Side-chain recognition between a minibinder and a HEAT repeat protein

The starting design was an 87-residue minibinder that sat against a HEAT repeat domain-containing protein from Eubacteriales, engaging it mainly through its third and fourth helices and the loop that followed them. All structures and outcomes described here were predicted by a model, and none was measured by experiment.

Target sequence: MKMIREIKNLYKEINSFKKWAAKHYPQCDEEHDNGEWEFGVNSHFDEMVGAAEEVISKVDHEDADEELIDALLFVVARDNECENLADELIKHEGWFELLATRSVGSKYINAQWQFAKRVGEVECCKKLVYEFIESENEYTSRMALQTLADIDPEKAEEYAELMWNRGKYAEGSYEDEYQKIMALHVLHMIKSKKLEEYLDKAMESSYVYLKDNAEGIREQL

Starting binder sequence: MKDLKELEKEAVERLKETNPELSKNKRFLKAFLDIVSEILKSAGGKAKGLANAILFFVFSRMGRRPHRPGSPPAVAVRILVEILAEE

This is the structural model for those sequences.
Amino acid sequence: MKMIREIKNLYKEINSFKKWAAKHYPQCDEEHDNGEWEFGVNSHFDEMVGAAEEVISKVDHEDADEELIDALLFVVARDNECENLADELIKHEGWFELLATRSVGSKYINAQWQFAKRVGEVECCKKLVYEFIESENEYTSRMALQTLADIDPEKAEEYAELMWNRGKYAEGSYEDEYQKIMALHVLHMIKSKKLEEYLDKAMESSYVYLKDNAEGIREQL
Amino acid sequence: MKDLKELEKEAVERLKETNPELSKNKRFLKAFLDIVSEILKSAGGKAKGLANAILFFVFSRMGRRPHRPGSPPAVAVRILVEILAEE
């Protein structure tokens, strides 16, 4: 691929950001740390995100090679508190489709859930929700469940019940409680006839936040 | 409860008072406003709806790790909780 000025600048800013991050947060890696670099003095974070925005604005996604795809996924993953790049990508459907597809099963956990939240906004990408809902990452799968409620309420009901009942996470874990909280809200969003059954289950639970959310939902009925 | 536009304006005013440098950062401000708008629209114009919308937002976005206190989600939630407490 021809080295276009925007791509060259992106790689420069990524390298500057990575050098800064390695110096200031040597214990951090892409899988275990989120977003704290966004506001570091002289971090090049804003420059890096801006450079990525220039690439998706001026470079055709059909010209992307593997290095550029990896670089853009890296930037999406690092922009995990503001999510500005993921929002901008919605305006560039070809880029969105390419990157969302490539994020599935990638090492970029924090890009995966950002796309899982947004595939409902890009028609050709709605089917990807079914890839993200099967993620081994709890947060990604739960974001996909929320998105599925907008895409296909009937399937969202099925998955909400499945995730509540499947026993995937240890009892007492935050993963178990939070997936159940999302399931409850999805049943509420889609006006499921099963909502009352699950509200009853939530009120019988020892999970404090699950009960808080169930009570809040009942106050709206 | 105040209408959605008034609450969004109040949230921005509080951001400017408590976090003036962040309120000038375009990327932060966009993220902040998107979150405030999302929560307020989900609330449906009722005080109890706002409390439920905040709870859902907090628990839909937590679990991967705690947000930094100065991040858009953390600041937006704090400001909306303060507004709710005064209603």

On binder helix 3, Arg27 and Lys30 formed salt bridges with an acidic part of the target, while Ala31 rested on target Cys82. Helix 4 set Phe56 against target Gln146, Met182 and His185, and Phe59 against target Tyr178 and Tyr209. The following loop ran past target Glu36 and Glu81. Each step introduced a mutation into the best design so far, called the template, and was judged against it.

The first step, p.Ser60Thr, altered a helix 4 serine that had a backbone hydrogen bond with target Arg142. The variant ranked higher and became the template. Thr60 kept that bond and also packed against target Met182 and His185, although binder Phe56 lost its contact with Met182. The added methyl group probably filled space that serine had left empty.

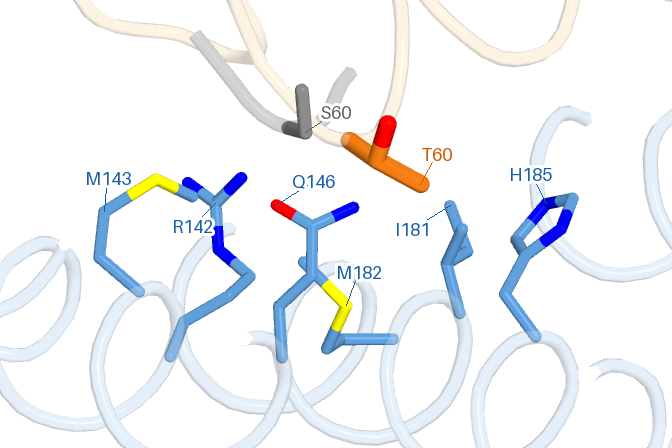
The p.Ser60Thr mutation, with the old side chain in gray, the new one in orange, and target residues including Arg142, Met182 and His185 in blue. Here and below, any dashes link polar atoms that lie close in one sampled model; the text counts only contacts that most of the models share.

In helix 3, p.Ala31Met lengthened the side chain resting on target Cys82. This design was predicted to bind far worse and was dropped. Methionine touched the same cysteine and found no further partner, suggesting that the site had little room for a long side chain.

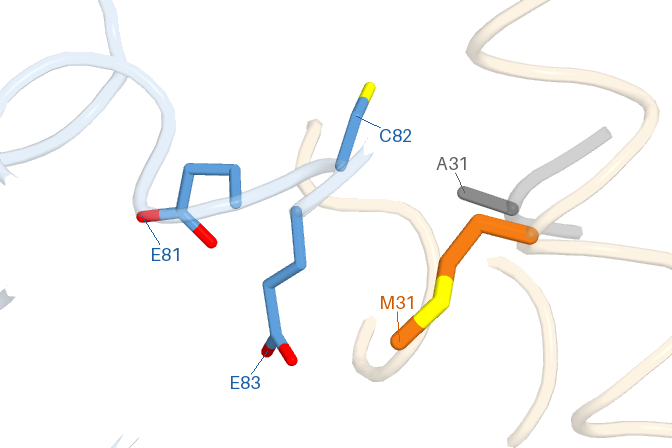
Binder p.Ala31Met beside target Glu81, Cys82 and Glu83.

The loop mutation p.Arg65Thr removed an arginine that hydrogen-bonded to target Asn80 in the template. The ranking was essentially unchanged, and the template stayed. Thr65 only grazed target Tyr139, but binder Pro66 now met target Trp113 and Tyr139, and binder Phe56 reached target Asn213. These gains may have offset the lost bond.

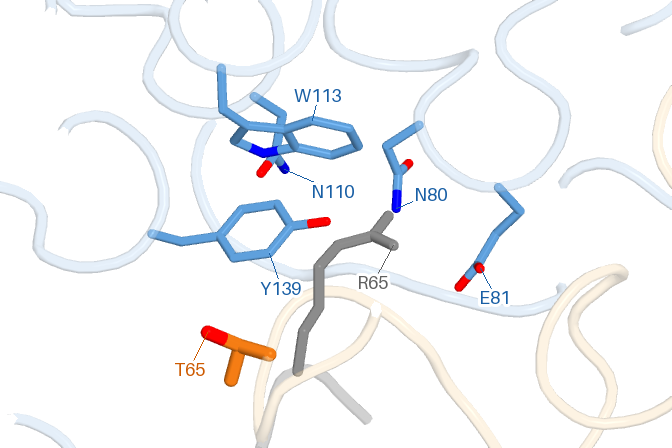
Binder p.Arg65Thr with target Asn80, Glu81, Trp113 and Tyr139.

Next, p.Phe59Ile replaced the helix 4 ring that lay against target Tyr178, Ile181 and Tyr209. The result was inferior by the score, so Phe59 stayed. Isoleucine still met both tyrosines but no longer reached Ile181, which binder Phe56 and Thr60 contacted instead. A broad aromatic ring probably suited this tyrosine-lined surface better than a shorter, branched chain.

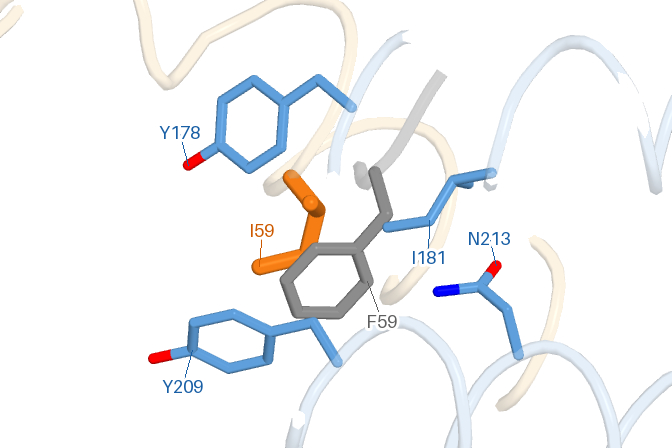
Binder p.Phe59Ile among target Tyr178, Ile181, Tyr209 and Asn213.

With p.Arg27Asp, the charge was reversed on a helix 3 residue that formed salt bridges with target Asp46 and Glu53 and lay along Val49 and Asn84. The variant was expected to be a much weaker binder and was discarded. Aspartate had a backbone hydrogen bond with target Asn84, but it lost the bridges and the packing and put negative charge near Asp46. Attraction had plausibly turned into repulsion.

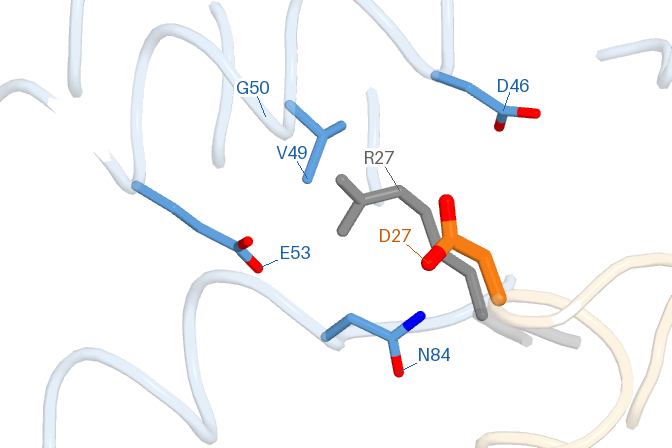
Binder p.Arg27Asp facing target Asp46, Val49, Glu53 and Asn84.

The mutation p.Ala51Leu enlarged a helix 4 residue that had no consistent contact with the target. It ranked lower and was not kept. Leucine made no lasting contact either, so the interface did not explain the result.

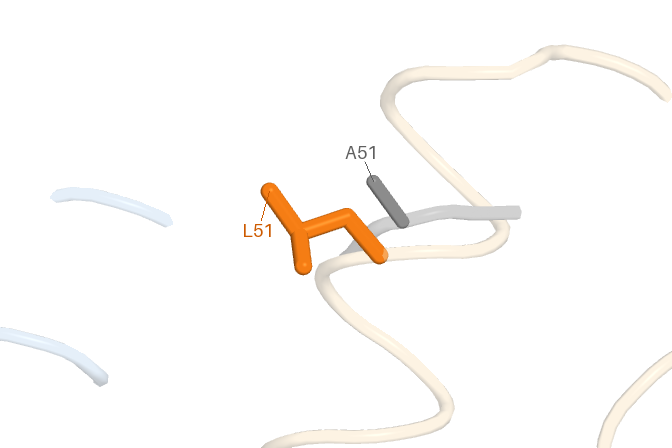
Binder p.Ala51Leu, with no target residue near enough to be drawn.

Another step, p.Ala31His, put a polar ring in place of the helix 3 methyl group touching target Cys82. By the model, this design was far less likely to bind, and alanine remained. Histidine packed against target Glu81 and Cys82 and hydrogen-bonded to the Glu81 backbone. The cost of accommodating the ring apparently outweighed these added contacts.

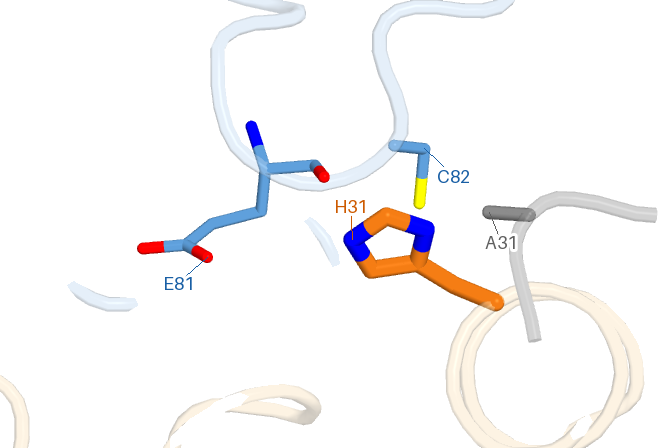
Binder p.Ala31His next to target Glu81 and Cys82.

Also in helix 3, p.Phe28Ile changed a residue that only brushed target Cys82 in the template. Predicted binding was worse, and the mutation was set aside. Ile28 gained packing against target Phe39, so the contacts offered no clear cause. The phenylalanine may have helped to support the binder's own fold.

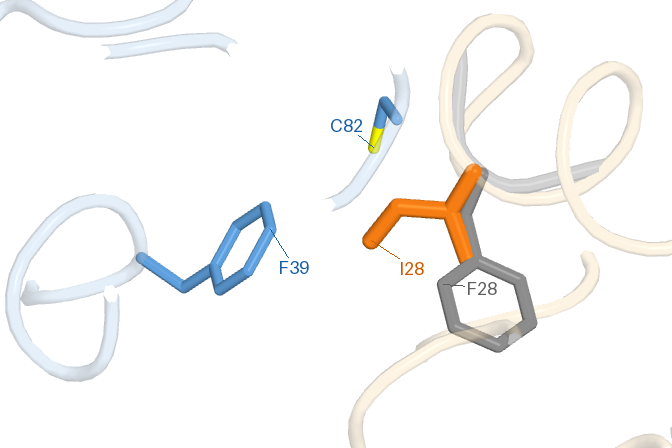
Binder p.Phe28Ile near target Phe39 and Cys82.

The mutation p.Arg27Asn substituted a neutral amide for the arginine that paired with target Asp46 and Glu53 and touched Val49 and Asn84. It ranked far lower, leaving the template as it was. Asparagine hydrogen-bonded to target Asp46 and had a backbone bond with Asn84, but the salt bridges and packing were gone. Repulsion alone was therefore unlikely to explain the aspartate result: the site seemed to need arginine's positive charge, its reach, or both.

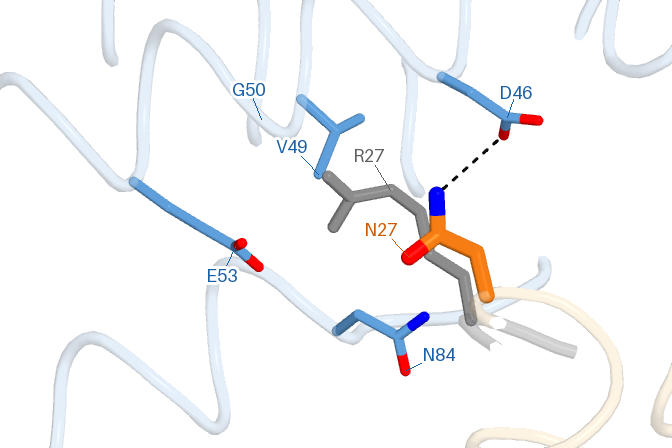
Binder p.Arg27Asn with target Asp46, Val49, Glu53 and Asn84.

In the loop after helix 4, p.Gly63Leu added a side chain where glycine lightly touched target Arg142 and Tyr178. The design was markedly inferior by the score and went no further. Leu63 had a backbone hydrogen bond with Arg142 and leaned on Tyr178, neither of which explained the loss. The loop may have relied on backbone angles that glycine adopts most easily.

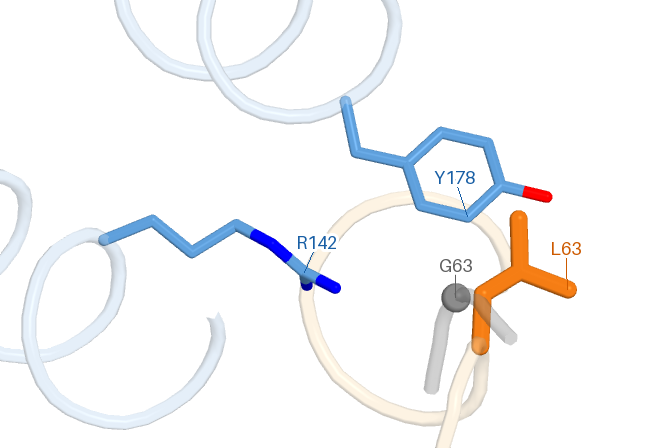
Binder p.Gly63Leu beside target Arg142 and Tyr178.

Then p.Lys48Leu removed the charge from a helix 4 residue lying against target Glu219. The model predicted a weaker binder, so lysine was retained. Leucine still touched Glu219, but a hydrocarbon was presumably a poorer neighbor for the carboxylate than a positive amine.

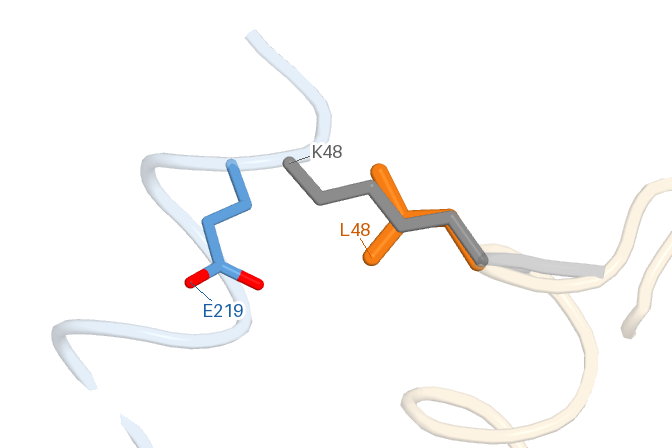
Binder p.Lys48Leu against target Glu219.

With p.Gly63Tyr, an aromatic residue replaced the loop glycine that skimmed target Arg142 and Tyr178. This variant ranked lower and was not adopted. Tyrosine made the same contacts as leucine had, while binder Arg64 gained a hydrogen bond to the target Asn80 backbone. Since the larger residue cost less than leucine, lost backbone freedom seemed a better explanation than bulk alone.

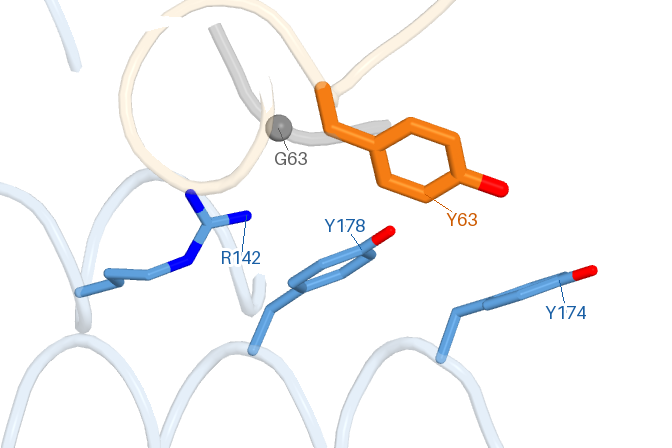
Binder p.Gly63Tyr with target Arg142, Tyr174 and Tyr178.

At the adjacent loop position, p.Arg64Gly removed a side chain that made only glancing contact with target Tyr174 and Tyr178 in the template. The design was predicted to bind better and became the new template, carrying both Thr60 and Gly64. Glycine merely brushed target Glu138, Tyr139, Arg142 and Tyr178, so new contacts hardly accounted for the gain. It may have relaxed the loop or removed an unfavorable positive charge near target Arg142.

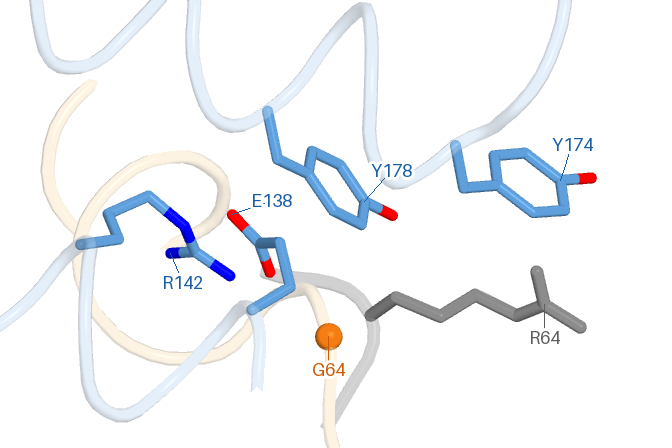
Binder p.Arg64Gly near target Glu138, Arg142, Tyr174 and Tyr178.

Farther along the loop, p.Ser71Asp replaced a serine resting on target Glu81. The variant was less likely to bind, by the model, and Ser71 stayed. Aspartate kept the contact but brought negative charge close to target Glu36 and Glu81. That repulsion, along with contacts lost by binder Asn25, Asn52 and Phe56, probably outweighed a new salt bridge from binder Arg65 to target Glu81.

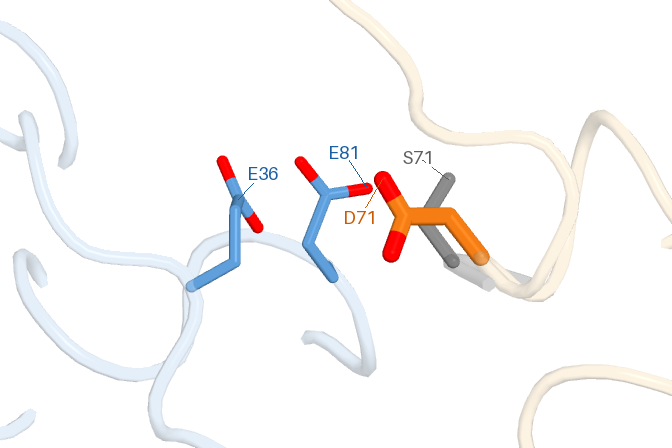
Binder p.Ser71Asp with target Glu36 and Glu81.

In the loop before helix 3, p.Asn25Arg changed a residue that packed against target Phe39 and hydrogen-bonded to Asp46. It ranked much lower and was rejected. The model could not place this variant on the target with confidence, so its contacts were unknown. A compact hydrogen-bonding residue may have fitted where a long one could not, despite the acidic surroundings.

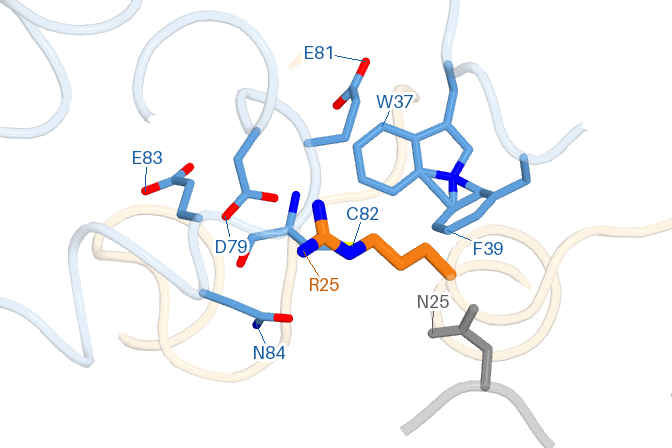
The p.Asn25Arg variant laid onto the earlier design's pose, with target residues including Trp37, Phe39, Asp79 and Glu81.

In helix 5, p.Pro73Lys replaced a proline in marginal contact with target Glu81. The two designs ranked about level, and the template was kept. Lysine formed a salt bridge with target Glu83 but also approached the positive target Lys117, while binder Arg65 and His67 lost hydrogen bonds. Gains and losses appeared to cancel.

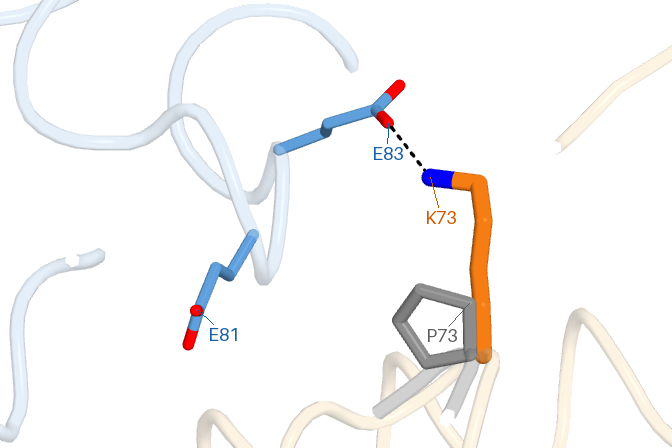
Binder p.Pro73Lys beside target Glu81 and Glu83.

The mutation p.Ala31Ile put a branched side chain where alanine met target Cys82. It was expected to give a weaker binder and was not carried forward. Isoleucine still touched Cys82, and binder Leu22 and Pro72 gained contact with target Phe39. However, binder Asn25 lost its hydrogen bond to target Asp46, and binder Lys30 its salt bridge with target Asp87. As with methionine and histidine, extra bulk probably disturbed the seating of helix 3.

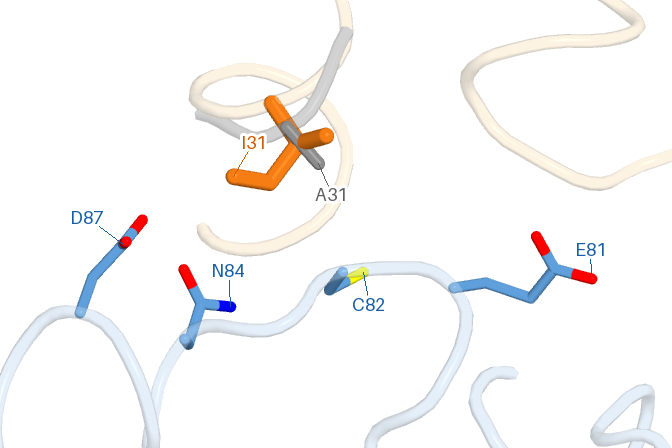
Binder p.Ala31Ile among target Glu81, Cys82, Asn84 and Asp87.

The best design overall was p.Ser60Thr/p.Arg64Gly. It ranked far higher than the starting design, and its interface was predicted with confidence.

Final binder sequence: MKDLKELEKEAVERLKETNPELSKNKRFLKAFLDIVSEILKSAGGKAKGLANAILFFVFTRMGGRPHRPGSPPAVAVRILVEILAEE

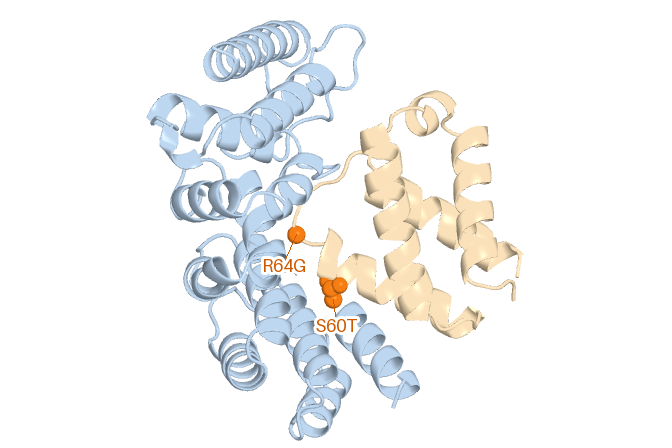
The whole final complex, with the target in pale blue, the binder in pale orange and the changes p.Ser60Thr/p.Arg64Gly as orange spheres.

Against the acidic face of this target, the predictions favored a long, positive side chain at binder position 27, reaching target Asp46 and Glu53. They preferred a compact asparagine at binder position 25 and a small alanine at 31, over target Cys82. On helix 4 they favored lysine at 48 beside target Glu219, an aromatic ring at 59 against target Tyr178 and Tyr209, and threonine at 60 against target Met182 and His185. Binder Lys30 and Phe56 also carried contacts, though neither was varied. In the following loop, glycine was preferred at both 63 and 64.

The predictions disfavored acidic residues near target Asp46 or Glu81, larger side chains at binder positions 25, 31, 51 and 63, and isoleucine in place of binder Phe28 or Phe59. Added contacts alone were a poor guide, since several variants gained them and still ranked lower.